# Side-chain swaps in an antibody Fv against a bacterial CPCC domain

The target was a bacterial cysteine-rich CPCC domain-containing protein: MYPCQCCGYLTLGENTRDTYEICDVCFWEDDVVQNYDPNFSGGANDPSLNDAKNNYIKYKVADKKNKKFVRNPYSHEIPKK

The starting Fv, with heavy (HC) and light (LC) chains each numbered sequentially: VH: QVQLVQSGAEVKKPGSSVKVSCKVSGGTQRKYPINWVRQAPGQGLEWMGRIVSVPESGNYAQKFQGRVTITADESTSTAYMELSSLRSEDTAVYYCARPRGRGQYPIWGQGTMVTVSS VL: DIQMTQSPSSLSASVGDRVTITCQASQDLPIFVNWYQHKPGKAPNLLISDSSNLVTGVPSRFSGSGSGTHFTFTISSLQPEDIATYYCQHPLDKDPGTFGQGTKLEIK

Backbone model:
């Protein structure tokens, strides 16, 4: 399992970045353009990566419209120090 | 290995609708968008839209807005593209495609020929 | 939307020729393009990723390069099985301009 670029939890199954895989915790879609340019809005995700990170801090979701679909991370999804 | 398997060829009359299915096998549809692309005879590849199954959310090219509905059924790992008010220029091969790494589409369905004729 | 314009739209070449196809983006791309081969009756086939990376199993006569707005695809020695239409593709999601218009390649 690999970390989501938005929330940091180990929710992605592929071992490469930029796969378009959707994080089950925050619902960030792993878009290559938005990962490369974290201020780029309007890709696979409406908010930019930086805006999505702020949304996650405030609302526990990458994009507020997806709020009802998110979940808390499982213990195995939390990166170990 | 992930495969995309599409429904069979269809012949339709102008004014009718077609619904093409795209089943994901060897993987899960839920975690990835499914894109729909078509090619009319003598034309290039034309992106039509995409679907994410959870939350179910479709995005459509402006050209098809109002005529296309792209849906997904997570329980069967199947995406659907329905095109209504068919015209002869909608005669094309319709593909579904799934992204993998670096914004590319290495995984395509086999294509579904839709012929619109009277 | 970012439009991709390929040149030429069609070309005819002999077996053994070096073939070059270009792709111009309407704006600077933040990253790269991908290249596909599409033969009648088959699904599109990815040949080059990340502008220059040869996909596993693709013959080494295929190559790509470029950055910014200008990208090049080359077949070093054309083979009869290379008859196809070739497409560049930018990776910006939800953009209907993601594919170039295609370059139809024929053998003389």
């Amino acid at each position: 399992m690999y970390p989501c670029q938005c929330c940091g939890y180990l929710t992605l199954g592929e071992n490469t970045r930029d796969t378009y895989e959707i994080c089950d915790v925050c619902f960030w879609e792993d878009d290559v353009v938005q990962n490369y340019d974290p201020n780029f809005s309007g890709g696979a995700n409406d908010p930019s990566l930086n805006d999505a990170k702020n949304n996650y801090i405030k609302y526990k979701v990458a994009d507020k419209k997806n709020k009802k679909f998110v979940r808390n991370p499982y213990s195995h999804e939390i990166p170990k120090k | 290995q992930v495969q995309l398997v599409q429904s069979g060829a269809e012949v339709k009359k102008p004014g009718s609708s077609v619904k093409v299915s795209c089943k994901v096998s060897g993987g899960t549809q839920r975690k990835y968008p499914i894109n729909w692309v078509r090619q009319a005879p003598g034309q290039g590849l034309e992106w039509m839209g995409r679907i994410v199954s959870v939350p179910e959310s479709g995005n459509y090219a402006q050209k098809f807005q109002g005529r296309v509905t792209i849906t997904a059924d997570e329980s069967t790992s199947t995406a659907y593209m329905e095109l209504s008010s068919l015209r002869s220029e909608d005669t094309a091969v319709y593909y579904c495609a799934r992204p993998r790494g670096r914004g590319q589409y290495p995984i395509w369905g086999q294509g579904t020929m839709v012929t619109v004729s009277s | 939307d970012i439009q991709m314009t390929q040149s030429p739209s069609s070309l005819s070449a002999s077996v053994g020729d070096r073939v070059t196809i270009t792709c111009q983006a309407s704006q600077d791309l933040p990253i790269f393009v991908n290249w596909y081969q599409h033969k009648p009756g088959k699904a599109p086939n990815l040949l080059i990723s990340d502008s220059s990376n040869l996909v596993t199993g693709v013959p080494s006569r295929f190559s790509g390069s470029g950055s910014g707005t200008h990208f090049t695809f080359t077949i070093s020695s054309l083979q009869p099985e290379d008859i196809a239409t070739y497409y560049c593709q930018h990776p910006l999601d939800k953009d209907p301009g993601t594919f170039g218009q295609g370059t139809k390649l024929e053998i003389k």

All structures were computed, and the outcomes came from predictions about the interface rather than measured affinities.

## HC CDR2 and LC CDR1

Following the swap of HC arginine 50 to tryptophan, predicted binding was greatly reduced against the reference (the best design so far, here the starting Fv). Arg50 had formed a salt bridge with target Glu29, which a bulky, neutral indole could not replace. That loss may have been responsible, though the variant could not be placed reliably on the target.

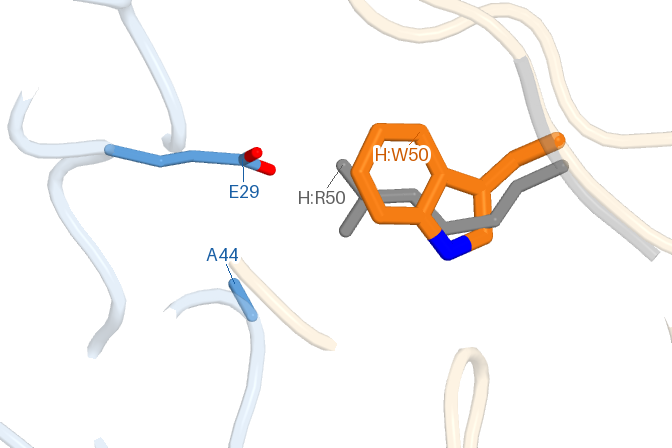
HC arginine 50 to tryptophan, overlaid on the earlier pose near target Glu29 and Ala44, with the old side chain gray, the new one orange and target residues blue. In every panel, a dashed line is a polar contact in that particular model; only those that persist from model to model count as bonds in the text.

Carrying LC proline 30 to tyrosine, the Fv was about unchanged in modelled binding. Both residues lay against target Tyr36. Proline's backbone hydrogen bond to it disappeared, and LC Phe32 replaced LC Ile31 against that ring. The contacts seemed to have been traded evenly, and the reference stayed.

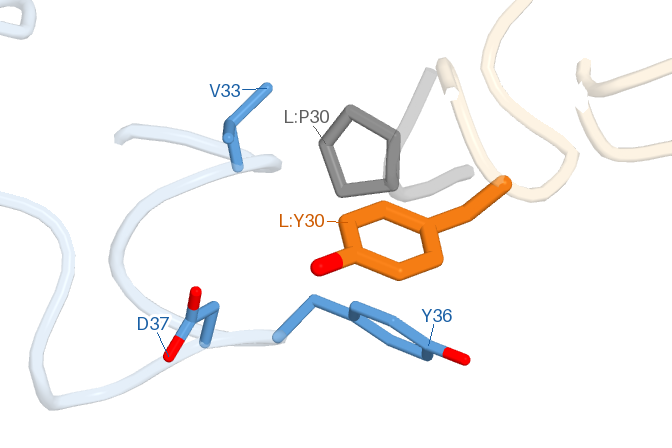
LC proline 30 to tyrosine, with target Val33, Tyr36 and Asp37.

In silico, the affinity of the HC proline 55 to threonine variant improved greatly, and it became the reference. Proline had touched target Phe27, Asn66 and Phe69, while threonine kept only the two phenylalanines. Backbone hydrogen bonds from HC Arg102 and LC Pro30 to the target also vanished, so the contacts did not explain the gain. Possibly the loop settled better without proline's constraint.

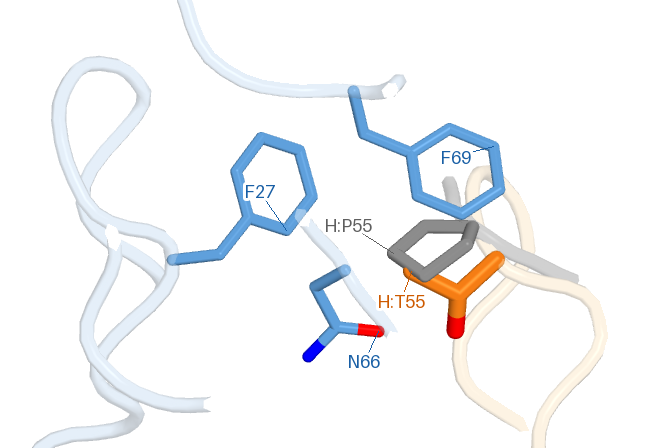
HC proline 55 to threonine, with target Phe27, Asn66 and Phe69.

## LC CDR3

In terms of predicted binding, LC leucine 92 to proline made the Fv inferior to the reference. Leucine had reached target Val33 and Phe40, whereas proline only grazed target Tyr20. Its neighbours, LC Pro91 and Asp93, also lost contacts with Tyr20. A second consecutive proline probably reshaped the loop as well as removing hydrophobic contact.

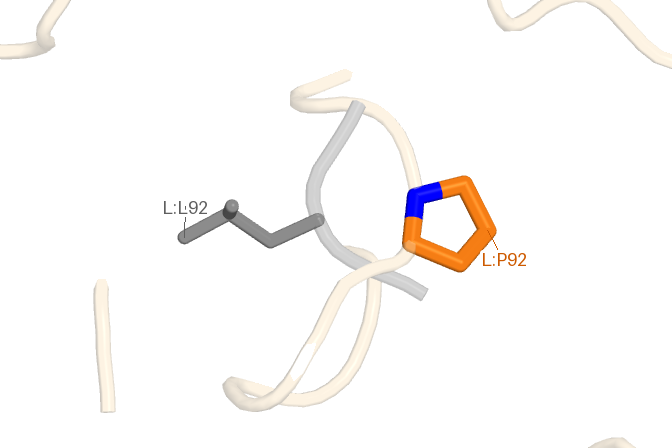
LC leucine 92 to proline, with the old binder overlaid on the new pose and no target residue close enough to draw.

After LC lysine 94 was swapped to histidine, computed binding dropped. Lysine had lain along target Gly43 and Ala44 and paired with Asp46. Histidine still touched Ala44 and hydrogen-bonded to the Gly43 backbone, but made no salt bridge, likely because it was shorter and mostly uncharged.

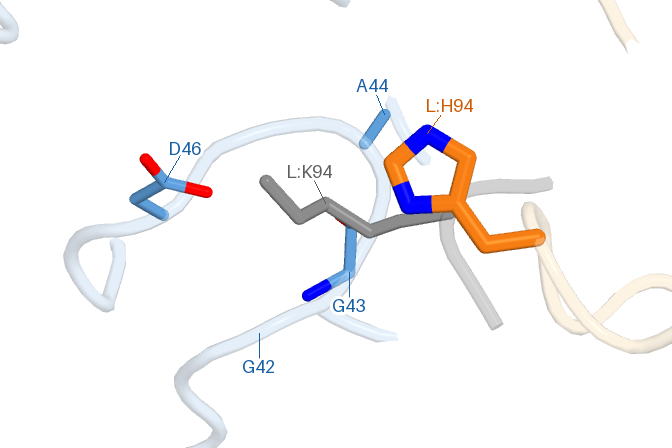
LC lysine 94 to histidine, with target Gly43, Ala44 and Asp46.

## The HC loops

With HC valine 52 to phenylalanine, the design was severely impaired in predicted binding. Valine had rested on target Ile22. The ring kept that contact and reached target Glu29, but HC Lys31, Tyr32 and Pro33 all lost interactions. The extra bulk apparently pushed CDR1 out of place.

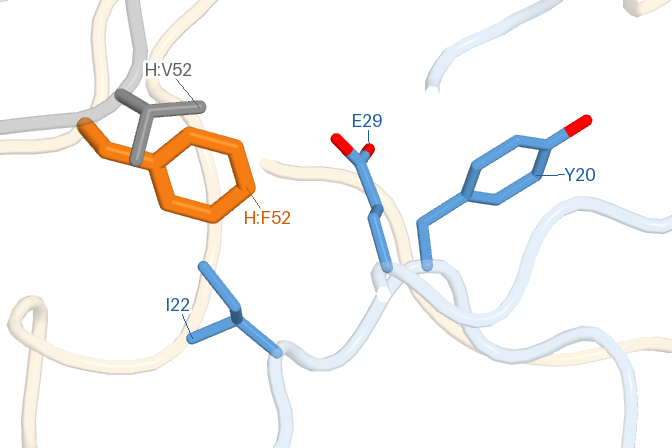
HC valine 52 to phenylalanine, with target Tyr20, Ile22 and Glu29.

The computed affinity of the HC glycine 101 to arginine variant fell far below the reference. Glycine's backbone had hydrogen-bonded to target Glu14, while arginine leaned on target Thr16. HC Arg100 gained a salt bridge with Glu14, and HC Arg102 a backbone hydrogen bond with target Asp18, without rescuing the design. The loop may have needed a backbone shape that glycine adopts most easily.

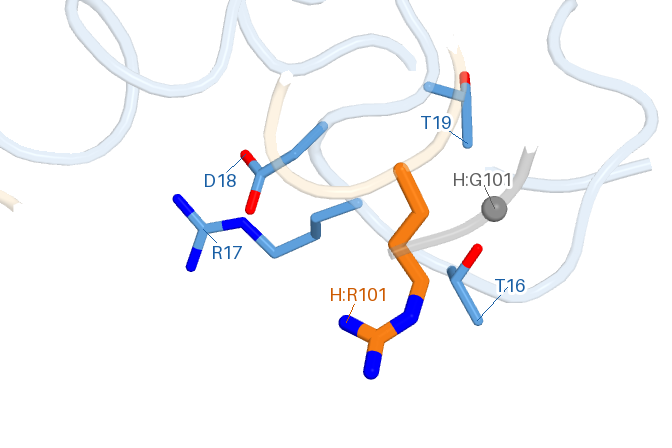
HC glycine 101 to arginine near target Thr16, Arg17 and Asp18, with the old binder overlaid on the new pose.

For binding, HC tyrosine 32 to asparagine was predicted to be inferior to the reference. Tyrosine had packed against target Tyr20 and Glu21 and hydrogen-bonded to Glu14. Asparagine only skimmed this surface, and HC Lys31 lost a hydrogen bond to the target's Ile22 backbone. A small amide seemingly could not fill the ring's space.

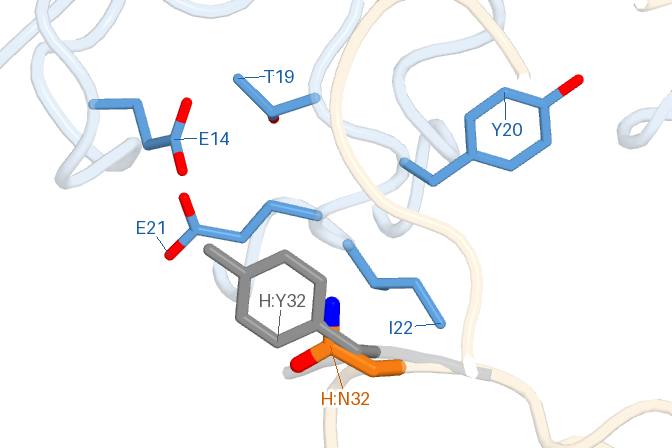
HC tyrosine 32 to asparagine, with target Glu14, Tyr20 and Glu21.

Following HC arginine 102 to glutamine, modelled binding was essentially unaltered, and the reference stayed. Arginine had lain against target Asp18 and formed a salt bridge with it, whereas glutamine merely brushed target Glu14. That charge pair therefore looked dispensable, as solvent-exposed ones often are.

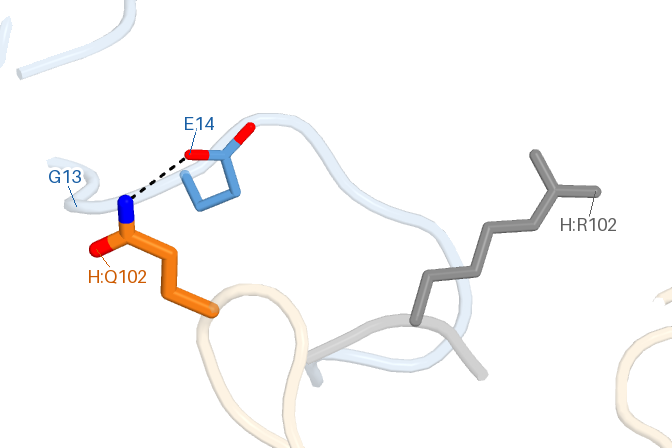
HC arginine 102 to glutamine near target Gly13 and Glu14, with the old binder overlaid on the new pose.

Carrying HC valine 52 to isoleucine, the Fv was impaired in predicted binding. Isoleucine sat on target Ile22 just as valine had, and the only loss was between LC Lys94 and target Gly43. The contacts explained little, but together with the phenylalanine result, this suggested a site with no room to spare.

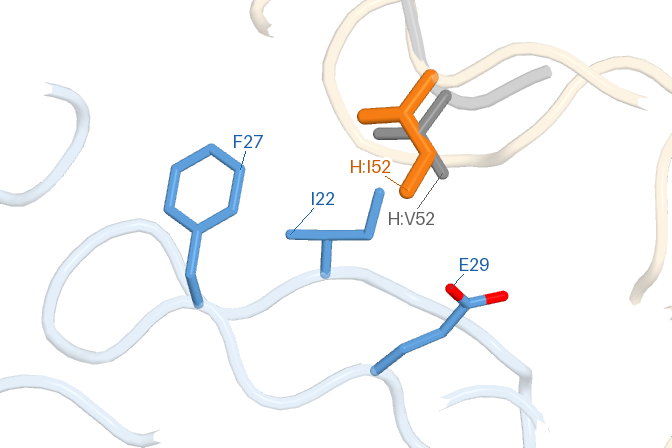
HC valine 52 to isoleucine, with target Ile22, Phe27 and Glu29.

## Loops around target Tyr20 and Phe27

In silico, affinity declined with LC proline 91 to valine. Proline had packed on target Val32, with a backbone hydrogen bond to target Tyr20. Valine hardly reached either. It was similar in size and also nonpolar, so the missing ingredient was probably proline's control of the backbone.

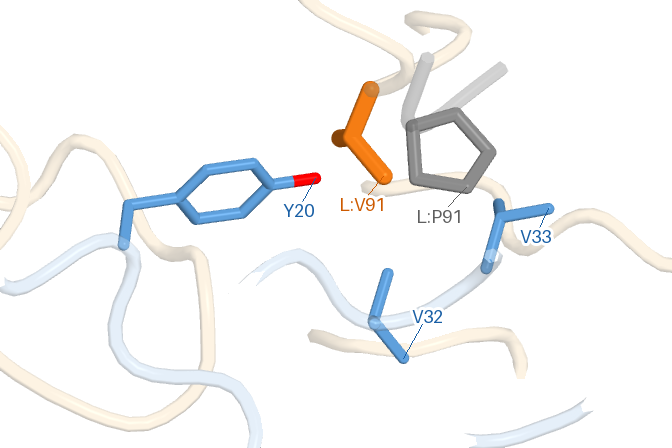
LC proline 91 to valine, with target Tyr20, Val32 and Val33.

HC proline 33 to glycine left the Fv a weaker predicted binder than the reference. Proline had pressed against target Glu29, while glycine made only glancing contact with target Ile22. Removing the ring likely left a gap and loosened CDR1.

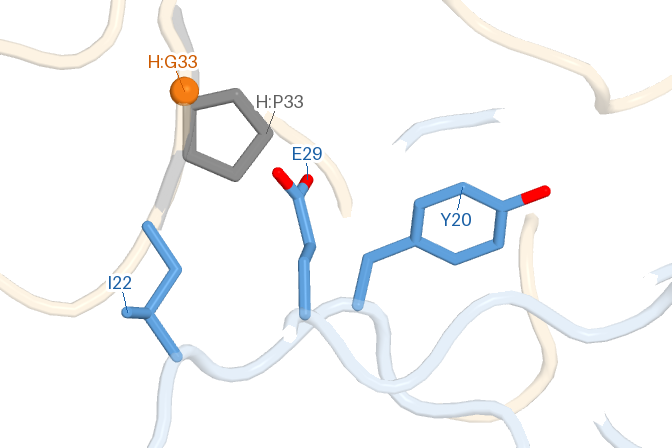
HC proline 33 to glycine, with target Tyr20, Ile22 and Glu29.

Following HC tyrosine 32 to phenylalanine, predicted binding was enhanced, and this design, which retained HC Thr55, became the reference. The ring still packed on target Tyr20 and Glu21, giving up only the hydrogen bond to Glu14. Alongside the asparagine result, this pointed to the ring as the useful part. The hydroxyl may have cost more to strip of water than its bond repaid.

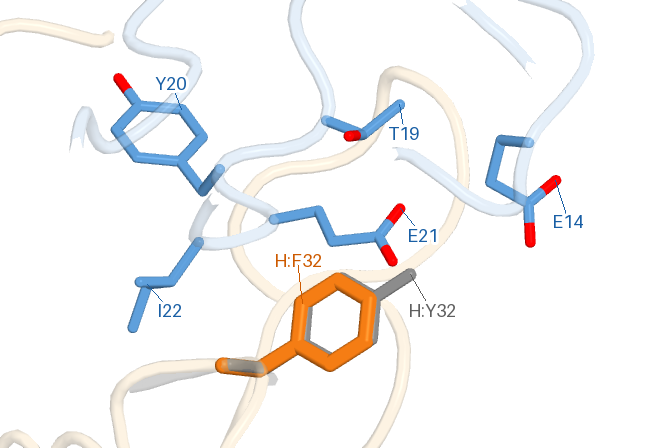
HC tyrosine 32 to phenylalanine, with target Glu14, Tyr20 and Glu21.

With HC arginine 102 to glycine, modelled binding was heavily impaired. Arginine's contacts with target Asp18 went, and glycine held no lasting contact. HC Gln104 also left target Tyr20, and LC Asp93 and Lys94 lost interactions with target Ala44. Since glutamine had been tolerated in the earlier reference, charge was an unlikely cause. A second glycine beside HC Gly101 more plausibly made the loop too floppy.

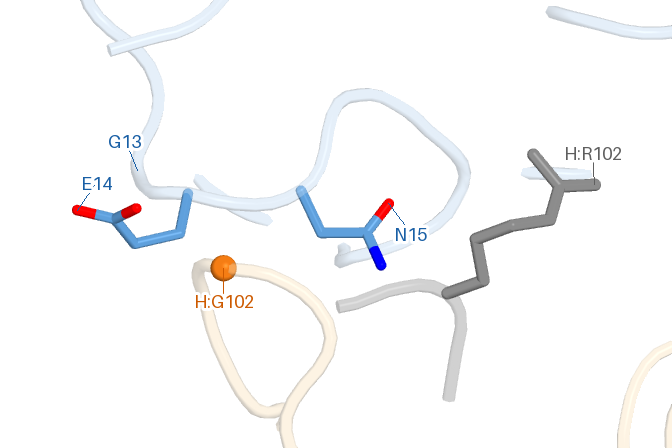
HC arginine 102 to glycine near target Gly13, Glu14 and Asn15, with the old binder overlaid on the new pose.

The HC valine 54 to proline variant declined in computed affinity. Both residues touched target Phe27 and Phe69, and the differences appeared in CDR1. HC Arg30 switched its salt bridge from target Asp24 to Glu21, while HC Lys31 lost its packing on Glu21 and its hydrogen bond to the target's Thr11 backbone. A stiffer CDR2 may have disturbed its neighbour.

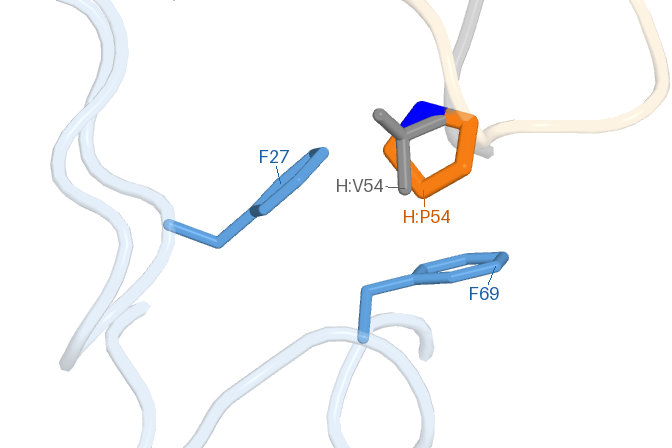
HC valine 54 to proline, with target Phe27 and Phe69.

In terms of binding, LC proline 91 to lysine was predicted to be inferior to the reference. Here proline had rested on target Val32 and Val33. Lysine touched Val32 and Tyr20 instead, while HC Gln104 lost Tyr20 and LC Asp93 lost target Ala44. As with valine, giving up the rigid ring probably unsettled the loop.

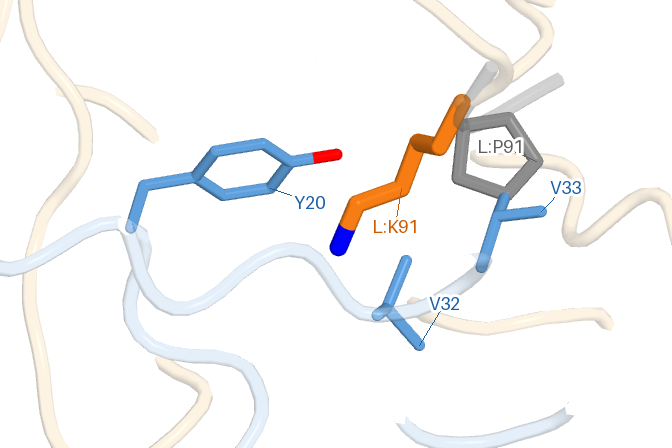
LC proline 91 to lysine, with target Tyr20, Val32 and Val33.

## What the target wanted

The best design combined HC proline 55 to threonine with HC tyrosine 32 to phenylalanine. It had a confidently modelled interface and was predicted to bind far better than the starting Fv.

Its sequence was: VH: QVQLVQSGAEVKKPGSSVKVSCKVSGGTQRKFPINWVRQAPGQGLEWMGRIVSVTESGNYAQKFQGRVTITADESTSTAYMELSSLRSEDTAVYYCARPRGRGQYPIWGQGTMVTVSS VL: DIQMTQSPSSLSASVGDRVTITCQASQDLPIFVNWYQHKPGKAPNLLISDSSNLVTGVPSRFSGSGSGTHFTFTISSLQPEDIATYYCQHPLDKDPGTFGQGTKLEIK

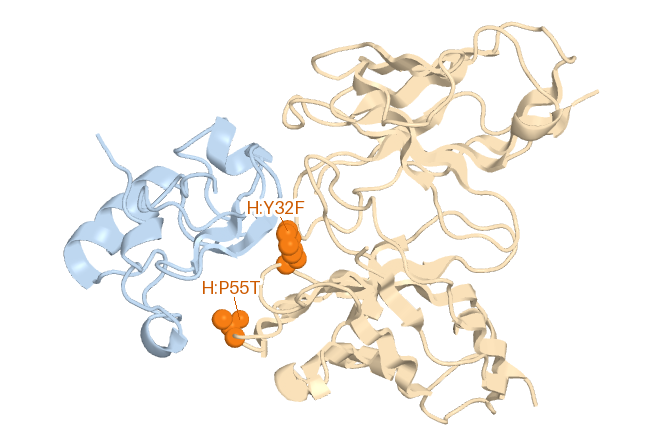
The final complex, with the target pale blue, the binder pale orange and the changed side chains as orange spheres.

The predictions favored positive side chains facing the target's acids: HC Arg50 at Glu29 and LC Lys94 at Asp46. HC Arg30 and Lys31 paired similarly with target Asp24, and Lys31 also with Glu21, though neither was swapped. HC 102 accepted neutral glutamine.

For packing, they favored phenylalanine at HC 32 against target Tyr20 and Glu21, and a small valine at HC 52 against Ile22. HC Val54 and Thr55 suited the target's Phe27 and Phe69, while LC Pro91 and Leu92 covered its Val32, Val33 and Phe40.

They disfavored extra bulk at HC 52 and most changes likely to alter loop shape: replacing HC Gly101, HC Pro33 or LC Pro91, adding glycine at HC 102, or placing proline at HC 54, HC 55 or LC 92. An added contact did not reliably improve predicted binding, and both retained swaps actually gave one up.